The starting design is a 63-residue, two-helix minibinder against a DUF306 domain-containing protein from Algimonas.

Target: MRNFALAAFASATILSACGGGAPKTQAELLLGEWDQTAPVTITQDGQTVIISEGELEYDEDGTSEGEALMTITTMPAEINAFRIKGNTTYVLAGNALTETLTSGTVTAVGDTAQAIQIAELIQASMMQVPTSSSTIVSLDKDTLVVRENESGAEITYKRD

Starting binder: SNKSRLELMIMQVSLKVILIELEELRDATGSDDDREIIDEMIDEVKEKMEEVKEMLKEKAKEQ

Structure prediction before any mutation:
């Protein structure tokens, strides 16, 4: 019996055991894909926004991608929901995460001219102030909790 | 302290919604007197939108 596939599997297992003696850095743990676990409500000056359906990807080259659904609950339902997508460059220093948008799009969920005009306004506003500052509140192999520093919003993600 | 980027964006969106509604009301109004009142309200909203736009410019300089 030639067990080259089994031998390769046993070698990978041995390498995993040897590598398991050194803990991963925060930068290494951040890499990969993350899915938002629960909607988050942000209230600022009596205005309420829900962030949901968030997805993130952090890559080794210092770039990231993200998307989410933003709902402005104080607006009529037909014009209150927007899908936001973005690409960034990011820097992680300790627990400080700084992200700068390199591209961003905002698409209204509704199809009225009003909803489309509002989506264009949100997109322009995002690109006018493209850099955000966040804090890693918690990060391990399965869970990422990030707080956006200006709003104080904390979003919990699970590794994909 | 300064308003956040999110606060300023939501202010812009809220003002835009009001502006759109006022412009629709203005277009539907048959009275010159009522239209003049609505025009004054539109001007006030536009002025506030310019103020928020300037706040975003100042926020961008802090980047």
């Amino acid at each position: 019996m030639r067990n080259f596939a089994l031998a390769a599997f046993a070698s990978a297992t041995i390498l995993s055991a040897c590598g398991g003696g050194a803990p991963k850095t925060q930068a290494e743990l951040l890499l990969g894909e993350w899915d938002q676990t629960a909607p988050v409500t942000i209230t600022q000056d009596g205005q309420t926004v829900i962030i949901s359906e968030g997805e993130l990807e952090y890559d080794e080259d210092g770039t990231s991608e993200g998307e989410a659904l933003m709902t402005i609950t104080t607006m009529p339902a037909e014009i209150n929901a927007f899908r936001i997508k973005g690409n960034t460059t990011y820097v992680l220093a300790g627990n400080a995460l700084t992200e700068t948008l390199t591209s961003g799009t905002v698409t209204a969920v509704g199809d009225t001219a009003q909803a489309i005009q509002i989506a264009e306004l949100i997109q322009a506003s995002m690109m006018q102030v493209p850099t955000s500052s966040s804090t890693i509140v918690s990060l391990d192999k399965d869970t990422l909790v990030v707080r956006e520093n200006e709003s104080g919003a904390e979003i919990t993600y699970k590794r994909d | 302290s300064n308003k956040s980027r999110l606060e300023l964006m939501i202010m812009q969106v809220s003002l835009k919604v009001i502006l759109i509604e006022l412009e629709e009301l203005r277009d539907a109004t048959g009275s010159d007197d009522d239209r003049e009142i609505i025009d004054e309200m539109i001007d006030e909203v536009k002025e506030k939108m310019e103020e928020v736009k300037e706040m975003l410019k100042e926020k961008a300089k802090e980047q």

All structures and outcomes here are computed predictions, and real binding may differ.

The binder's first helix supplies most of the interface. Its Leu6, Met9 and Ile10 lie against target strand residues Ile42, Val49, Met70 and Ile72, while its Val13, Lys16, Val17 and Ile20 follow the target helix around Ile118 and Leu121. Binder Lys3 and Lys59 form salt bridges with target Asp45 and Glu150, respectively, and the second helix passes target Val129. Each mutant is made from, and compared with, the best binder so far, called the parent sequence.

## Mutant 1

Changing Lys16 to Leu and Lys53 to Asp is predicted to improve binding. Lys16 meets only target Leu121, whereas leucine also reaches Gln117 and Ile118, and probably suits this largely nonpolar helix face better than a charged side chain. Position 53 grazes target Gln128 either way. Both mutations are carried forward.

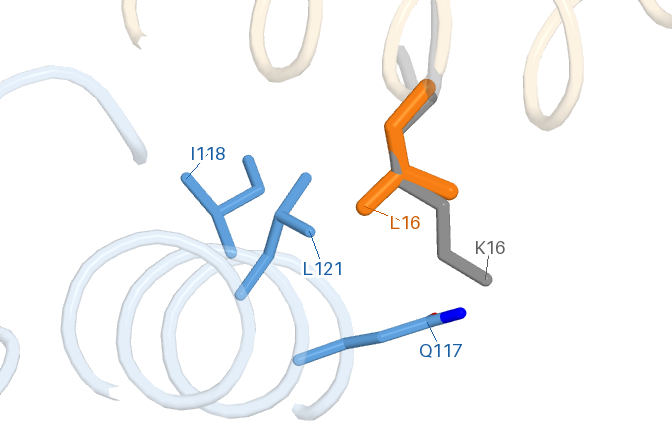
Lys16 to Leu, with the old side chain gray, the new one orange, and target Gln117, Ile118 and Leu121 blue. The close-ups each come from a single predicted structure, whose polar contacts are dashed; the text counts only contacts that most of the models share.

## Mutant 2

With Arg5 to Lys and Met9 to Glu, the mutant scores far below the parent sequence and is dropped. In the parent, Arg5 hydrogen-bonds to the backbone of target Val129, and Met9 rests against target Met70, Ile122 and Ser125. The mutant cannot be placed reliably, but burying glutamate's charge in that mostly hydrophobic patch is a plausible cost.

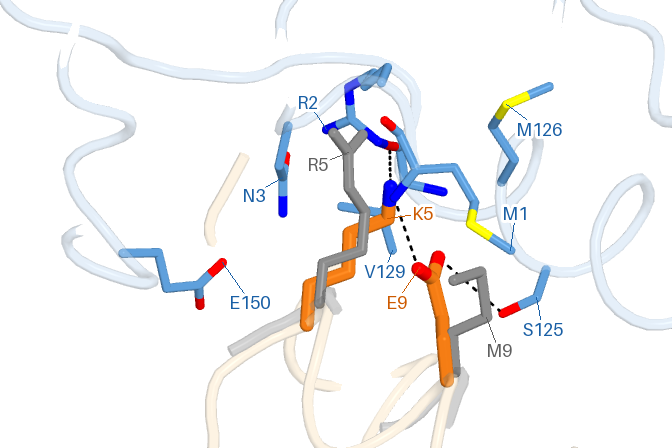
Arg5 to Lys and Met9 to Glu, with target residues including Ser125, Met126, Val129 and Glu150.

## Mutant 3

Ser4 to Arg with Glu7 to Ala is predicted to impair binding severely, so neither is kept. Ser4 normally sits against target Glu150, and Glu7 against target Gln44 near Asp45. Alanine removes a possible charge repulsion, yet no dependable binding mode emerges. Arginine may be too bulky, or alanine too short to reach Gln44.

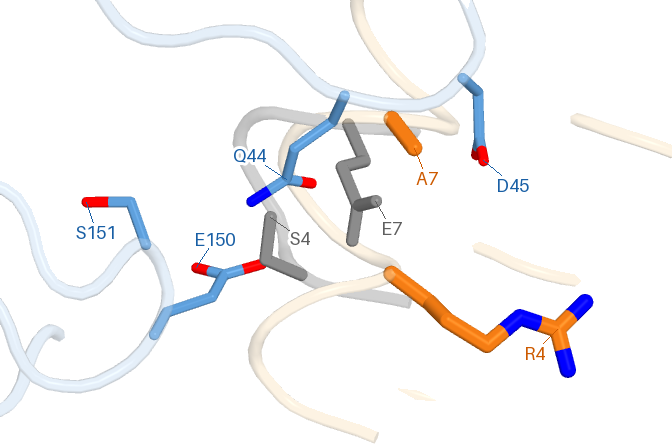
Ser4 to Arg and Glu7 to Ala beside target Gln44, Asp45, Glu150 and Ser151.

## Mutant 4

The mutant carrying Glu7 to Gln and Ala60 to Ser is predicted to bind more weakly. Gln7 replaces the like-charge pairing with a hydrogen bond to target Asp45, and Ser60 adds one to the backbone of target Gln128. These apparent gains do not explain the result, although new hydrogen bonds need not repay the cost of displacing water. The parent sequence stays.

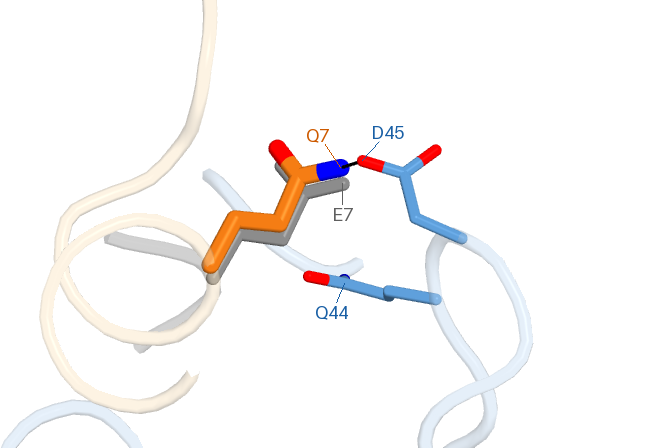
Glu7 to Gln beside target Gln44 and Asp45.

## Mutant 5

Glu24 to His with Lys57 to Leu scores below the parent sequence and is set aside. Glu24 hydrogen-bonds to target Gln114, while histidine finds no lasting partner, which may account for the drop. Position 57 only skims target Gln128 with either side chain.

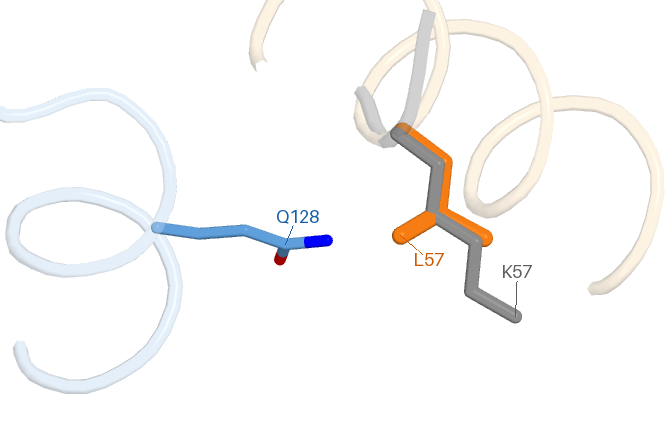
Lys57 to Leu near target Gln128.

## Mutant 6

Pairing Glu7 to Gln with Ala60 to Val is predicted to impair binding greatly, and the pair is discarded. Gln7 stays against target Gln44, and Val60 now presses on target Val129. Elsewhere, binder Val17 loses target Ile79, and binder Gln63 loses its contact with Val129 and a hydrogen bond to target Thr131. The branched valine may wedge the binder out of position.

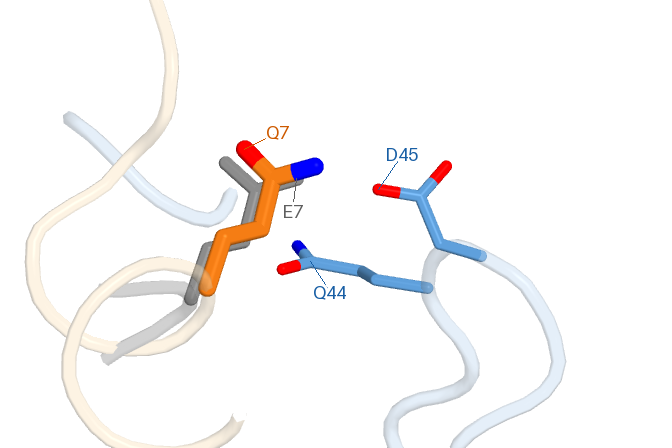
Glu7 to Gln, with target Gln44 and Asp45.

## Mutant 7

After Ser4 to Asp and Lys59 to Tyr, the binder is predicted to bind much more weakly, and the parent is retained. Both original residues touch target Glu150, Lys59 through a salt bridge. The mutant's placement is uncertain, but removing a positive charge and adding a negative one beside that glutamate is likely unfavorable.

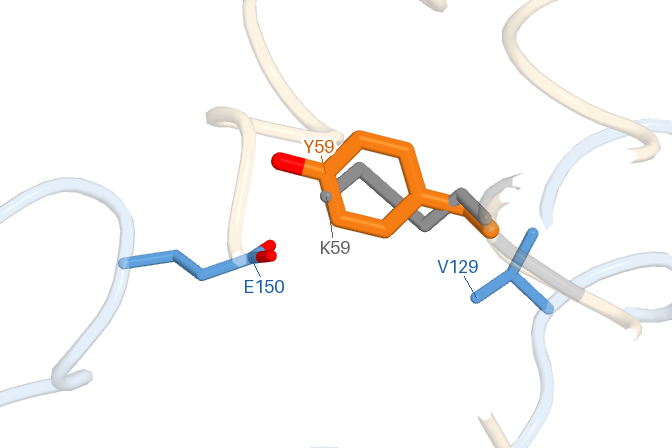
Lys59 to Tyr, overlaid on the parent's pose, with target Val129 and Glu150.

## Mutant 8

Ser4 to Thr with Ala60 to Gly scores above the parent sequence. Threonine keeps the contact with target Glu150 and adds a hydrogen bond to target Gln44. Glycine, like alanine, only brushes target Gln128 and Val129, though it may ease a tight approach. Binder Met9 also shifts from target Met70 to Met126. Either mutation could be responsible, and both are kept.

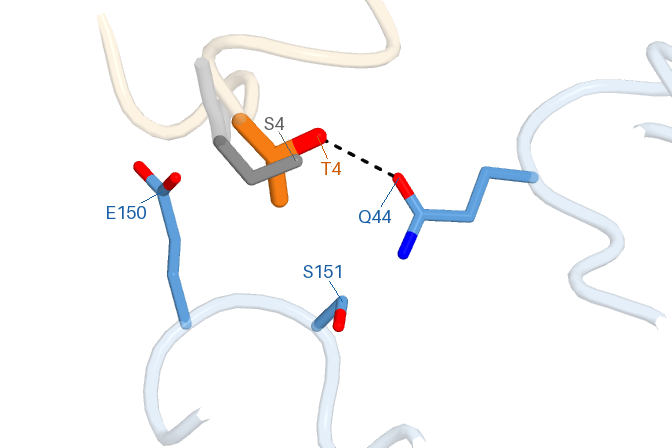
Ser4 to Thr among target Gln44, Glu150 and Ser151.

## Mutant 9

Together, Glu7 to Gln, Val13 to Leu and Gln63 to Leu are predicted to impair binding sharply, and none is adopted. In the parent, Val13 nestles among target Met75, Ile118 and Ile122, and Gln63 hydrogen-bonds to the backbone of target Thr131. Leucine might overfill the first site and forfeit the bond at the second, but the modelled complex is too uncertain to tell.

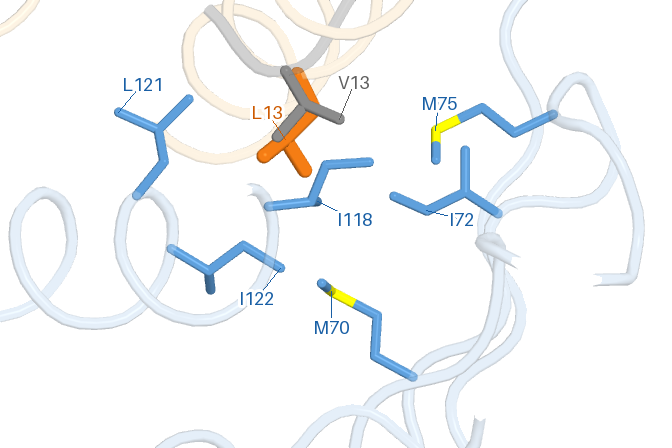
Val13 to Leu among target Met70, Ile72, Met75, Ile118, Leu121 and Ile122.

## Mutant 10

The combination of Glu7 to Leu and Met9 to Ser scores far below the parent sequence and is dropped. Glu7 contacts target Gln44 in the parent, and Met9 contacts target Met126, but the mutant has no trustworthy placement. Serine probably leaves a hydrophobic space unfilled, while leucine may suit the polar surroundings of position 7 poorly.

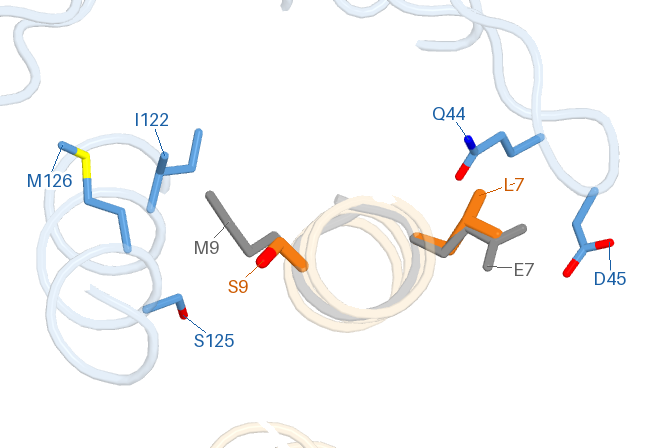
Glu7 to Leu and Met9 to Ser, overlaid on the parent's pose, with target Gln44, Asp45, Ile122, Ser125 and Met126.

## Mutant 11

With Arg5 to Lys and Ile20 to Phe, the binder is predicted to bind more tightly, and both mutations join the parent sequence. Phenylalanine keeps target Gln114 and Gln117 and extends to Ile118, plausibly covering more nonpolar surface. Lys5 retains the hydrogen bonds to target Val129 and Glu150, and trades target Ser132 for Met1, Arg2 and Met126. Lysine's acceptance here points to Glu9 as the likelier problem in mutant 2.

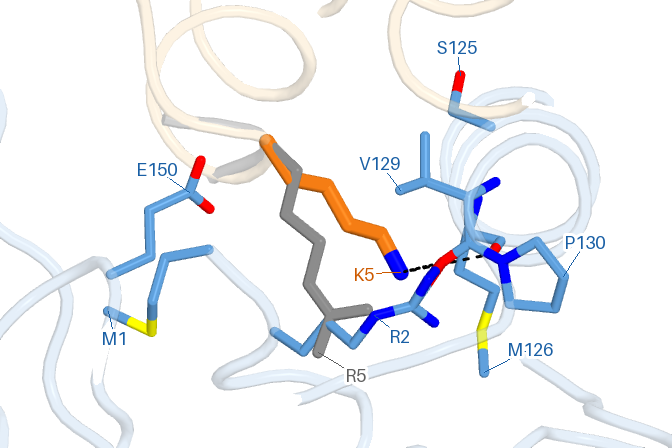
Arg5 to Lys, with target residues including Met1, Arg2, Met126, Val129 and Glu150.

## Mutant 12

Ile10 to Leu, Gln12 to Leu and Ser14 to Asn are jointly predicted to improve binding. Leu10 occupies the same site on target Gln47, Val49 and Ile72. Leu12 stays on target Leu121 but gives up a hydrogen bond to Ser125, while Asn14 hydrogen-bonds to Gln47, which serine hardly reaches. Binder Met9 returns from target Met126 to Met70, and binder Leu56 gains target Ser125. The benefit cannot be assigned to one mutation, and all three are carried forward.

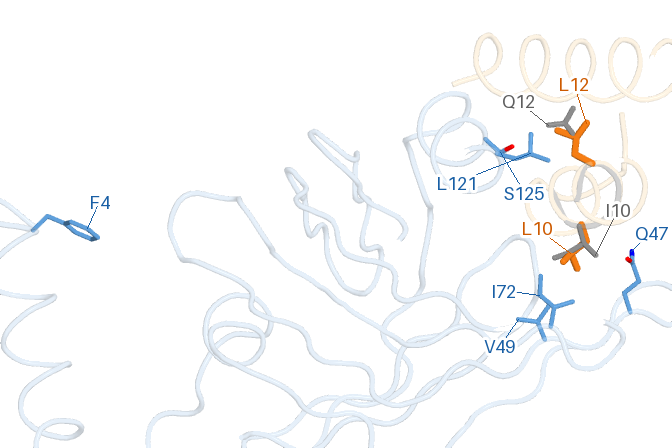
Ile10 to Leu and Gln12 to Leu, with target residues including Gln47, Val49, Ile72, Leu121 and Ser125.

## Mutant 13

Glu7 to Gln with Glu62 to Ala scores about level with the parent sequence, which stays. Position 7 keeps its contact with target Gln44, and position 62 has no persistent partner either way. Gln7 thus seems tolerated, at least in this parent, which casts suspicion on the accompanying mutations in mutants 4, 6 and 9.

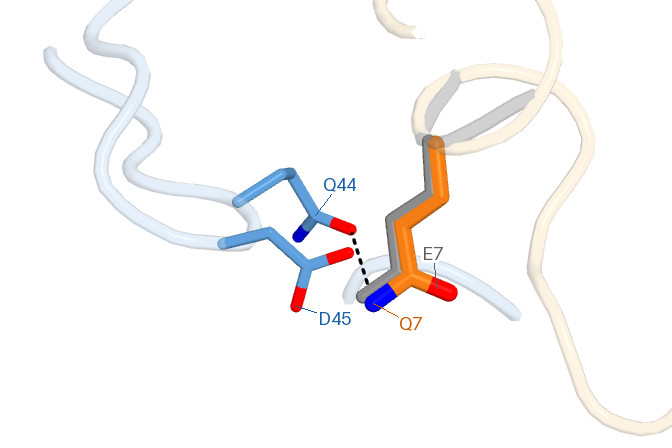
Glu7 to Gln next to target Gln44 and Asp45.

## Mutant 14

Changing Lys3 to Tyr and Leu12 to Met leaves predicted binding about the same, and neither is kept. Tyr3 loses the salt bridge to target Asp45 and only grazes target Glu150, suggesting that the bridge is dispensable. Methionine covers target Leu121 as leucine does.

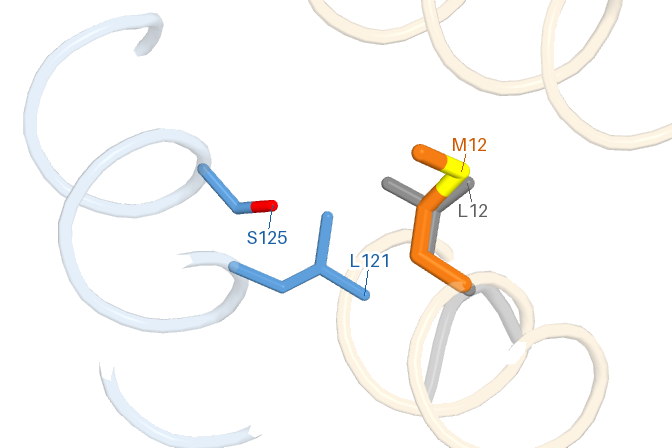
Leu12 to Met beside target Leu121 and Ser125.

## Mutant 15

Leu12 to Met, now with Lys48 to Gln, makes no appreciable difference to predicted binding. Met12 again takes over the contact with target Leu121, and neither residue at position 48 engages the target consistently. The parent sequence is unchanged.

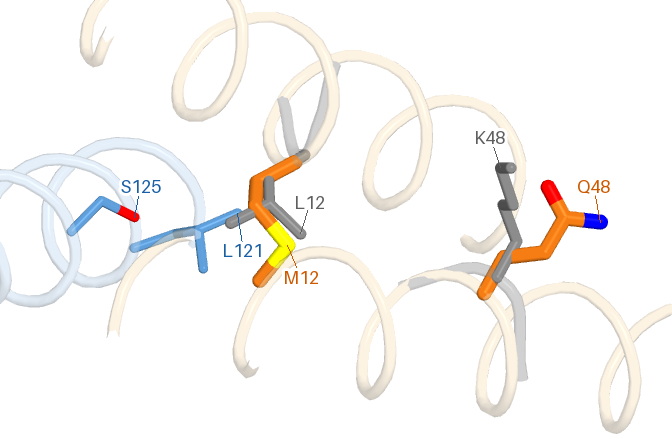
Leu12 to Met and Lys48 to Gln, with target Leu121 and Ser125.

## Mutant 16

The mutant with Glu7 to Gln and Lys57 to Ser scores on a par with the parent sequence and is not adopted. Gln7 gains a hydrogen bond to target Asp45, while the binder backbone at position 57 loses one to target Gln128. The effects may cancel, or both may be small.

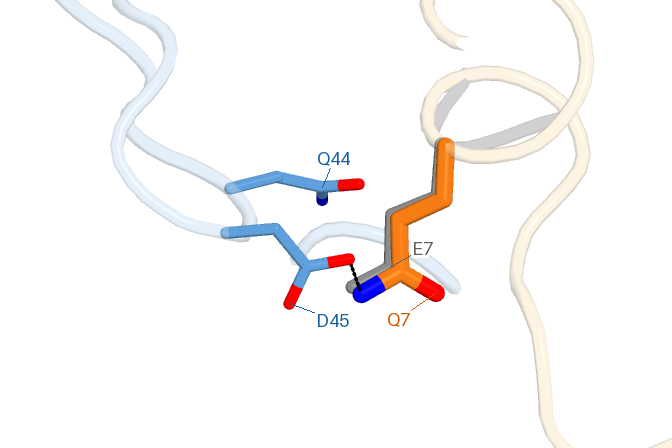
Glu7 to Gln near target Gln44 and Asp45.

## Mutant 17

Leu12 to Arg with Phe20 to Tyr is predicted to impair binding, so the parent stands. Arg12 keeps target Leu121 and adds hydrogen bonds to Ser125 and Gln128, but Tyr20 loses target Gln117 and Ile118, retaining only Gln114. Lost ring packing, or a charge beside Leu121, may outweigh the new bonds.

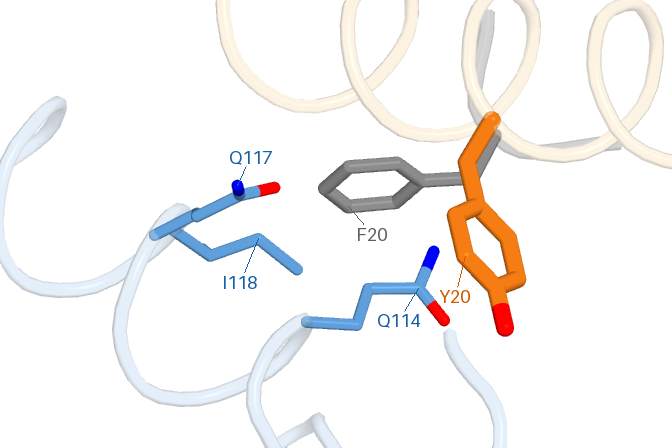
Phe20 to Tyr beside target Gln114, Gln117 and Ile118.

## Mutant 18

With Asp53 to Ala and Lys57 to Trp, predicted binding is essentially unchanged, and neither mutation is kept. Both positions lose hydrogen bonds to target Gln128, while binder Trp57 and Leu56 settle against it and Leu56 also gains target Val129. Packing appears able to substitute for polar contacts here.

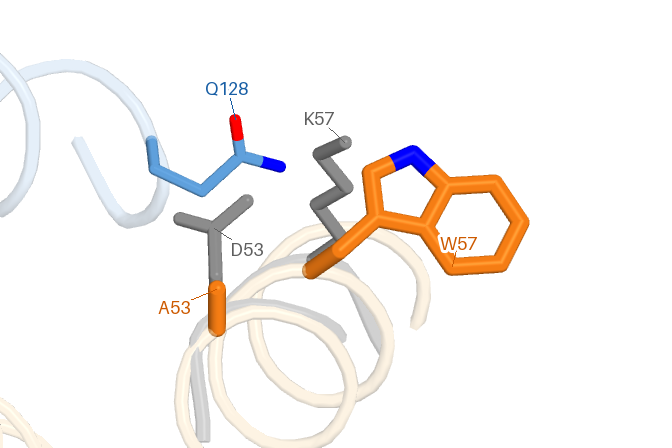
Asp53 to Ala and Lys57 to Trp around target Gln128.

## What the predictions favor

The best design is mutant 12, which scores far above the starting design and has a confidently predicted interface.

Final binder: SNKTKLELMLMLVNLLVILFELEELRDATGSDDDREIIDEMIDEVKEKMEEVDEMLKEKGKEQ

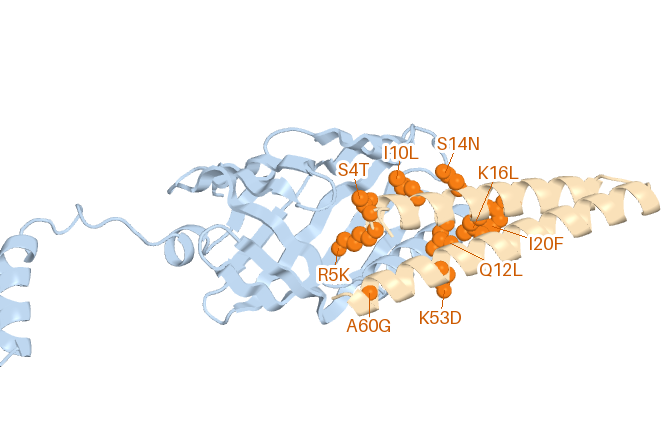
The final complex, with the target pale blue, the binder pale orange and side chains that differ from the start as orange spheres.

The predictions favor a continuous hydrophobic face on the binder's first helix. Leu6, Met9 and Leu10 cover the target's strands, Val13 fits among target Met75, Ile118 and Ile122, and Leu16 and Phe20 share target Gln117 and Ile118. Either leucine or methionine serves at binder position 12. Because every mutant combines mutations, these single-position preferences are inferences.

Around that face, the favored binder residues are polar: Thr4 for target Gln44, Lys5 for the backbone of target Val129, Asn14 for target Gln47, Lys59 for target Glu150 and Gln63 for target Thr131. Binder position 7 appears to accept glutamate or glutamine, and positions 3, 48, 53, 57 and 62 show room for variation.

In the binder, the predictions argue against a charged or small polar residue at 9, a charge at 4, and anything larger than alanine at 60, where glycine is retained. They also counsel caution over enlarging Val13, adding a hydroxyl to Phe20, making position 7 nonpolar, or replacing Glu24, Lys59 or Gln63. Extra hydrogen bonds do not reliably improve predicted binding, especially when hydrophobic packing is lost alongside them.